# An antibody Fv against a rhodanese-related sulfurtransferase

A serine, flanked by an asparagine and an aspartate, sits in a loop of the target, a rhodanese-related sulfurtransferase from Pseudomonadota. An antibody Fv is modelled against this loop and its surroundings. All structures and binding outcomes here are computed, not measured.

Target: MSLKTLQEIVAETKQSLHCLTPQAASEALEGNSDALVIDVREPGEVADKRPRGTINIPRGVLEMKITDYTMDPDQPIYLHCATGGRAALAAASLEHMGFNSVSIIDCSCDDLITQIGAA

Starting Fv: VH: QVQLVQSGAEVKKPGSSVKVSCKTSGGSFTKYDINWVRQAPGQGPEWMGRVNPKKDKTNYAQKFQGRITITADKSTSTAYMELSSLTSEDTAIYYCARTGLNPLFPPEVYWGQGTLVTVSS VL: QSVLTQPPSASGTPGQRVTISCSGSSSLLGINFVNWYQHLPGTAPKLLMSSDDDRASGVPARFSGSKSGTSASLAISGLRSEDEADYYCASANYKLKLWVFGGGTKLTVL

Numbering is sequential along each chain. Binder residues are marked heavy or light; all others belong to the target. Each variant is built on and compared with the template, the best design so far.

## Heavy G100S, L104I and P107D

In CDR-H3, heavy Gly100 grazes target Ser33, heavy Leu104 rests on Val37 and Ile116, and heavy Pro107 has no steady contact. Tighter or looser binding after these substitutions?

Prediction: Tighter. All three enter the template.

Heavy Ser100 settles against Ser33, heavy Ile104 lies on Arg52 and Gly53, and heavy Asp107 brushes Glu30. Heavy Tyr32 engages Glu30 and Gly31, although other hydrogen bonds to their backbone disappear. A snugger fit at Ser33 may help, but no substitution can be credited separately.

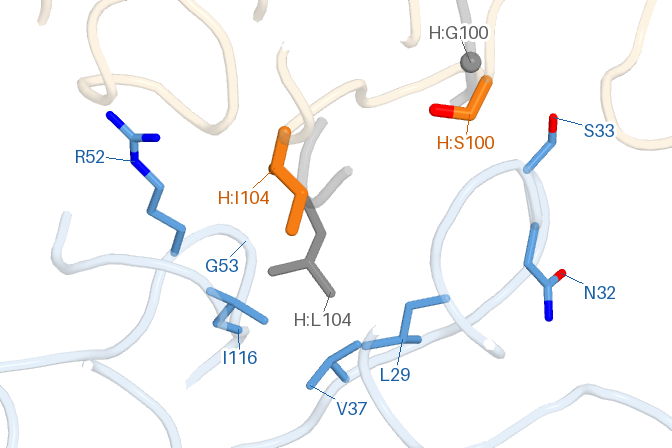
Heavy L104I and G100S near target Ser33, Val37, Arg52 and Gly53, with old side chains gray, new ones orange and target residues blue. Here and below, any dashes link polar atoms that lie close in one sampled model; the discussion ignores those that don't recur across predictions.

## Heavy L101V and I104R, light F33W

Heavy Leu101 skims Ser33, heavy Ile104 meets Arg52 and Gly53, and light Phe33 in CDR-L1 covers Gly53, Thr54 and Ile55. Is binding gained or reduced?

Prediction: Greatly reduced.

The pose shifts. Heavy Val101 contacts Glu30 through Ser33, but light Trp33 finds no steady partner, and heavy Arg104 rests on Thr54 close to Arg50. Charge repulsion and lost aromatic packing are plausible costs.

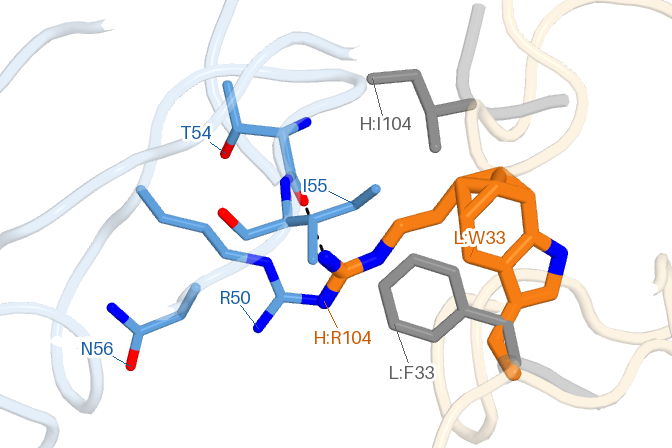
Heavy I104R and light F33W near target Arg50, Thr54 and Ile55, with the old binder laid onto the new pose.

## Heavy K31R, L101W and N102Y

Heavy Lys31 in CDR-H1 forms a salt bridge with Glu30. Heavy Leu101 and Asn102 lightly touch Ser33 and Gly53, respectively. Do these substitutions disrupt association with the target?

Prediction: Yes, association is severely disrupted.

Heavy Arg31 keeps the bridge, heavy Trp101 reaches Leu29, and heavy Tyr102 meets Ala35, Val37 and Gly53. Yet the pose moves and heavy Tyr32 loses its hold, suggesting that the two rings are too bulky for the original fit.

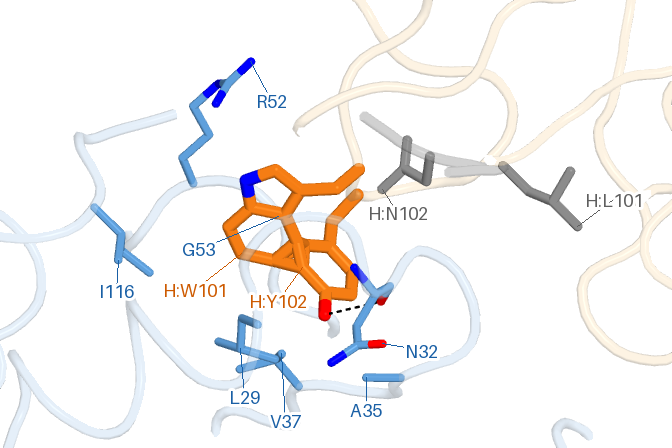
Heavy N102Y and L101W near target Leu29, Ala35, Val37 and Gly53.

## Heavy S100Y, light F33R and Y94S

Heavy Ser100 sits against Ser33, light Phe33 covers Gly53 through Ile55, and light Tyr94 in CDR-L3 lies on Leu36 and Ile55. Tighter or looser binding?

Prediction: Much looser.

In a shifted pose, heavy Tyr100 meets Arg52, light Ser94 only grazes Tyr69, and light Arg33 approaches the like-charged Arg50. Removing both rings from the nonpolar Ile55 probably hurts.

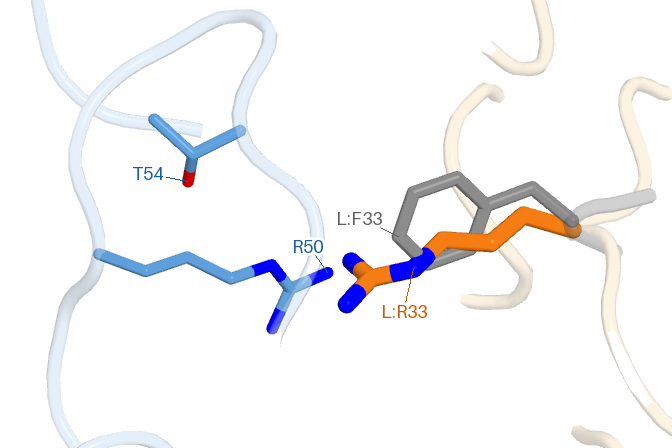
Light F33R near target Arg50 and Thr54, with the old binder laid onto the new pose.

## Light L28I

Light Leu28 in CDR-L1 has no steady target contact. Is binding gained or reduced with isoleucine here?

Prediction: Reduced.

Light Ile28 also stays clear of the target. Elsewhere, heavy Lys55 replaces heavy Arg50 in a salt bridge to Asp34, and heavy Ile104 reaches Leu29. These contacts do not explain the loss.

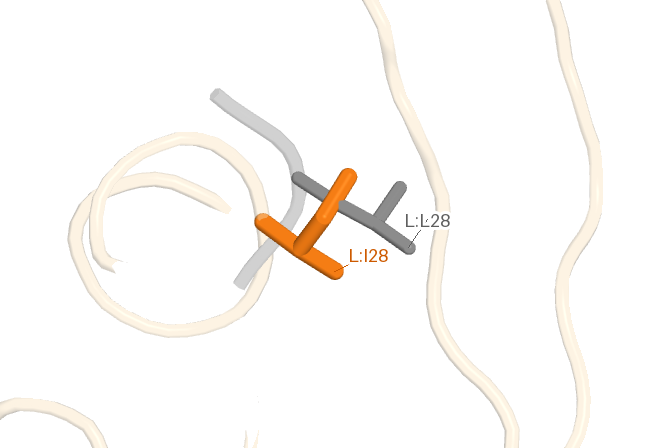
Light L28I, with no target residue close enough to be drawn.

## Heavy Y32W and R50G, light D54S

Heavy Tyr32 hydrogen-bonds to Glu30 and lies against it and Gly31. Heavy Arg50 in CDR-H2 pairs with Asp34, and light Asp54 in CDR-L2 with target Arg52. Do these substitutions disrupt association?

Prediction: No, association is essentially unaffected. The template stays.

Heavy Trp32 and light Ser54 preserve the packing, heavy Gly50 makes no steady contact, and heavy Ile104 picks up Leu29. The lost hydrogen bond and salt bridges may be worth little, or their loss may be offset.

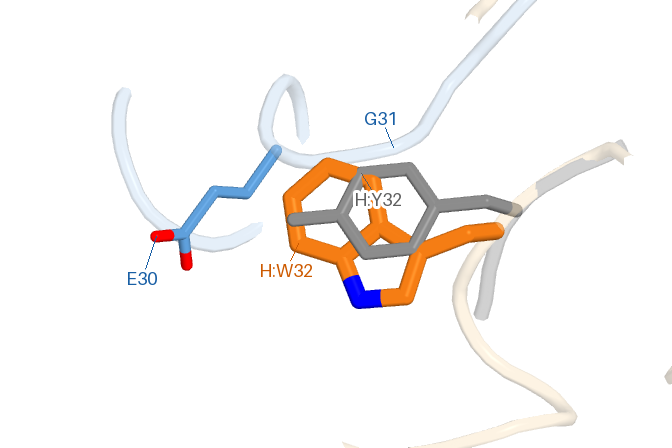
Heavy Y32W beside target Glu30 and Gly31.

## Heavy D33E, light F33Y and D54E

Heavy Asp33 hydrogen-bonds to Ser33, light Phe33 covers Gly53 through Ile55, and light Asp54 pairs with Arg52. Tighter or looser binding after three conservative substitutions?

Prediction: Much looser.

Both glutamates lose their predecessors' polar bonds and make only glancing contact. Light Tyr33 trades its packing for a hydrogen bond to the Thr54 backbone. Similar chemistry apparently cannot stand in for the original length and shape.

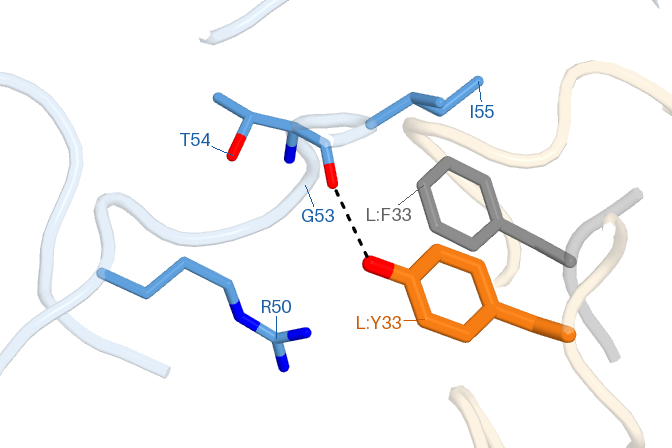
Light F33Y near target Gly53, Thr54 and Ile55.

## Heavy F105N, light D54Q and K95V

Heavy Phe105 rests on Leu29, Glu30 and Ile116, and light Asp54 pairs with Arg52. Light Lys95 lies along Tyr69 and hydrogen-bonds to the backbone there and at Thr67. Is binding gained or reduced?

Prediction: Sharply reduced.

The pose changes. Light Gln54 still hydrogen-bonds to Arg52, but heavy Asn105 merely brushes that residue, and light Val95 skims Asp68 and Tyr69. Since serine at light 54 was tolerated in company, the lost phenylalanine and lysine contacts are likelier causes.

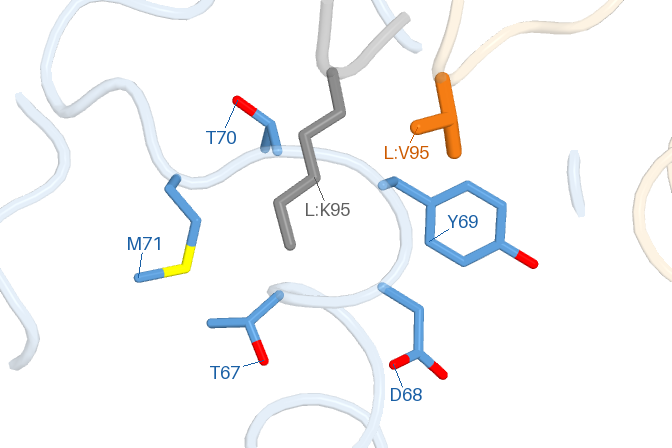
Light K95V near target Thr67, Asp68 and Tyr69.

## Heavy K31H

Heavy Lys31 lies against Glu30 and forms a salt bridge with it. Does histidine here disrupt association?

Prediction: No, association is promoted. Heavy His31 joins the template.

The bridge goes, and the ring rests on Glu30 and Gly31. Heavy Asn52 and the backbone of heavy Leu101 gain hydrogen bonds to Ser33, and the leucine also meets Asp34. The gain belongs to this substitution, perhaps through better seating of the whole target loop.

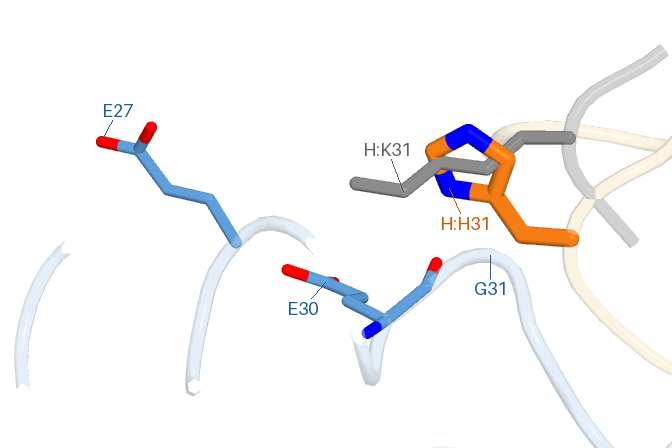
Heavy K31H beside target Glu30 and Gly31.

## Heavy H31N, K54D and S100H

Heavy His31 rests on Glu30 and Gly31, heavy Lys54 donates a hydrogen bond to the Gly31 backbone, and heavy Ser100 touches Ser33. Tighter or looser binding?

Prediction: Much looser.

Heavy His100 still meets Ser33, but heavy Asn31 makes scant contact, heavy Asp54 has no steady partner, and heavy Leu101 loses its backbone bond. Aspartate cannot replace lysine as a donor and probably suits this acidic loop poorly.

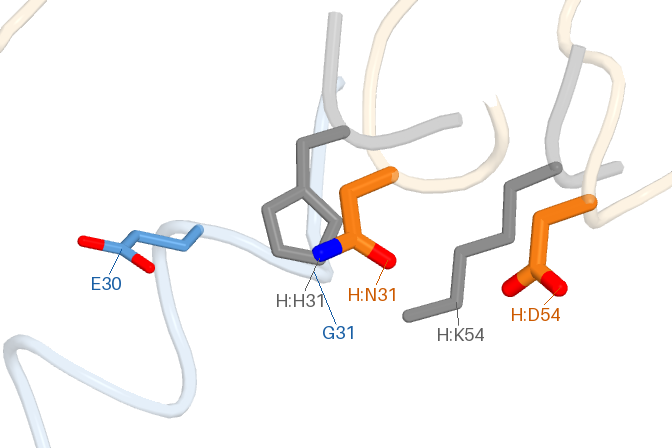
Heavy H31N and K54D near target Glu30 and Gly31.

## Heavy D33R, N102K and I104S

Heavy Asp33 hydrogen-bonds to Ser33, and heavy Asn102 to the backbone of Asn32, Ser33 and Ala35. Heavy Ile104 lies against Val37, Gly53 and Ile116. Is binding gained or reduced?

Prediction: Greatly reduced.

The complex cannot be modelled reliably, so the new contacts are unknown. Replacing two short hydrogen-bonding groups while stripping away nonpolar bulk may remove too many anchors at once.

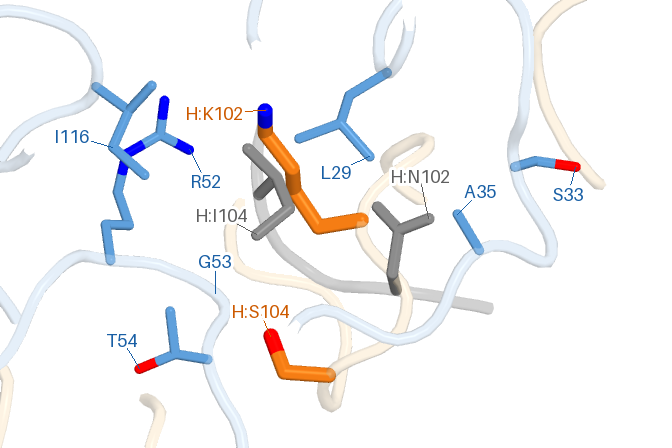
Heavy N102K and I104S near target Ser33, Ala35, Gly53 and Ile116.

## Heavy Y32H and T99F, light L28I

Heavy Tyr32 hydrogen-bonds to Glu30, while heavy Thr99 and light Leu28 have no steady target contact. Do these substitutions disrupt association?

Prediction: No, association is promoted. All three are carried forward.

None of the new residues touches the target steadily. However, heavy His31, Asn52 and Lys54 gain hydrogen bonds to the backbone of Glu30 or Gly31, suggesting an indirect effect on loop positioning. Light L28I was unfavorable alone, so the heavy substitutions may outweigh it, or its effect may depend on context.

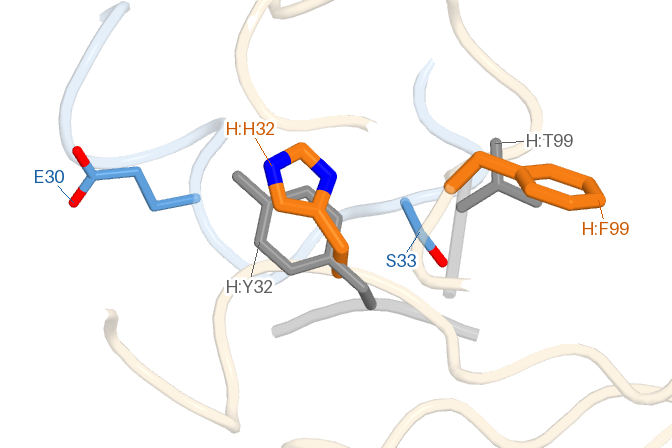
Heavy Y32H and T99F near target Glu30 and Ser33.

## Heavy L101V, light Y94T and K97R

Heavy Leu101 touches Asp34 and shares a backbone hydrogen bond with Ser33. Light Tyr94 spans Leu36, Ile55 and Tyr69, and light Lys97 bonds to Asp34 and Gln75. Tighter or looser binding?

Prediction: Much looser.

Light Arg97 pairs with both Asp34 and Asp72, but heavy Val101 and light Thr94 keep only faint contacts. Heavy Asn102 also loses its backbone-to-backbone bond with Ser33. Extra charge pairing seems unable to repay the lost fit.

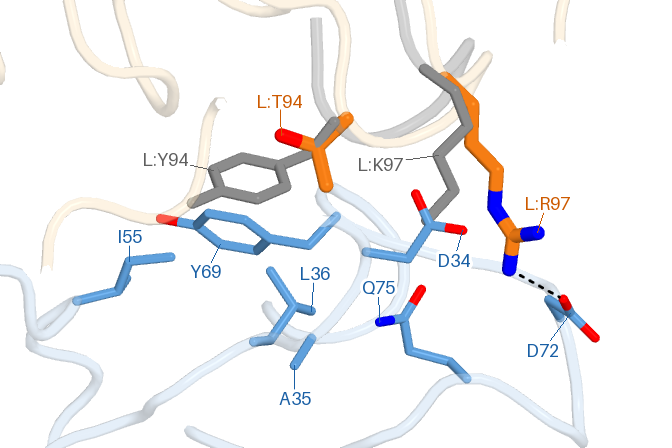
Light K97R and Y94T near target Asp34, Leu36, Ile55, Tyr69 and Asp72.

## Heavy H31R

Heavy His31 rests on Glu30 and hydrogen-bonds to it, while its backbone bonds to that of Gly31. Is binding gained or reduced with arginine?

Prediction: Neither; it is about the same. The template keeps histidine.

Heavy Arg31 preserves the packing and backbone bond and forms a salt bridge with Glu30. Heavy Asp107 gains another with Arg52. Seating against the loop appears to matter more here than charge.

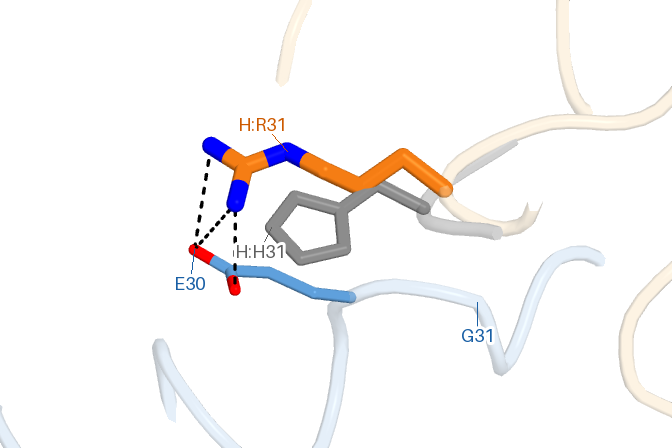
Heavy H31R beside target Glu30 and Gly31.

## Light F33D, Y94L and K97R

Light Phe33 covers Gly53 through Ile55, light Tyr94 spans Leu36, Ile55 and Tyr69, and light Lys97 bonds to Asp34 and Gln75. Do these substitutions disrupt association?

Prediction: Yes, association is strongly disrupted.

Light Arg97 reproduces the lysine's contacts, but light Asp33 has no steady partner and light Leu94 retains only Tyr69. Heavy Ser100 and Leu101 also lose contacts with Ser33. Uncovering Ile55 and Leu36 is a likely cost.

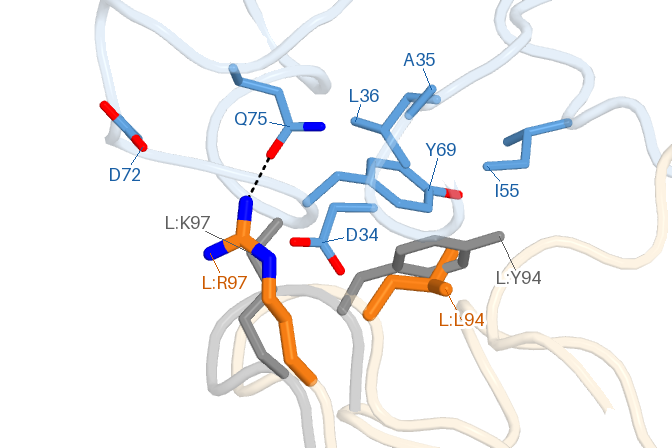
Light Y94L and K97R near target Asp34, Leu36, Ile55, Tyr69 and Gln75.

## The resulting design

The best design carries heavy K31H, Y32H, T99F, G100S, L104I and P107D, plus light L28I. It is predicted to bind far better than the starting Fv, with a confidently modelled interface.

Final Fv: VH: QVQLVQSGAEVKKPGSSVKVSCKTSGGSFTHHDINWVRQAPGQGPEWMGRVNPKKDKTNYAQKFQGRITITADKSTSTAYMELSSLTSEDTAIYYCARFSLNPIFPDEVYWGQGTLVTVSS VL: QSVLTQPPSASGTPGQRVTISCSGSSSILGINFVNWYQHLPGTAPKLLMSSDDDRASGVPARFSGSKSGTSASLAISGLRSEDEADYYCASANYKLKLWVFGGGTKLTVL

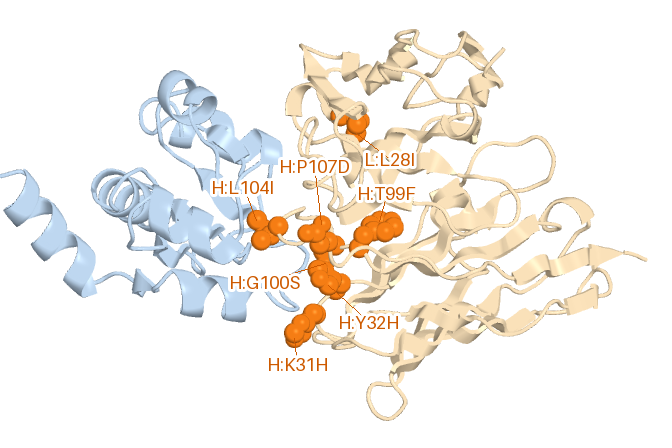
The final complex, with the target pale blue, the binder pale orange and side chains that differ from the start as orange spheres.

## What this target wants

The predictions favor a close, hydrogen-bonded fit along target Glu30 through Ala35. Histidine or arginine suits heavy 31, and the small serine suits heavy 100. Short polar side chains at heavy Asp33, Asn52 and Asn102 bond to the loop, as does the backbone of heavy Leu101. Heavy Lys54, heavy Lys55 and light Lys97 supply donors and positive charge.

They also favor nonpolar cover nearby: heavy Ile104 and Phe105 on the patch formed by Leu29, Val37 and Ile116, and light Phe33 and Tyr94 around Ile55. Every variant replacing either light-chain ring is predicted to bind far more weakly, although neither was changed alone. Light Ile31 and Lys95 hold the Tyr69 edge, while light Asp53 and Asp54 complement target Arg50 and Arg52.

The predictions argue against added bulk at heavy 100 to 102, positive charge close to target Arg50, and an acid at heavy 54, though each lesson comes from combined substitutions. Above all, they favor keeping packing and backbone hydrogen bonds over adding salt bridges.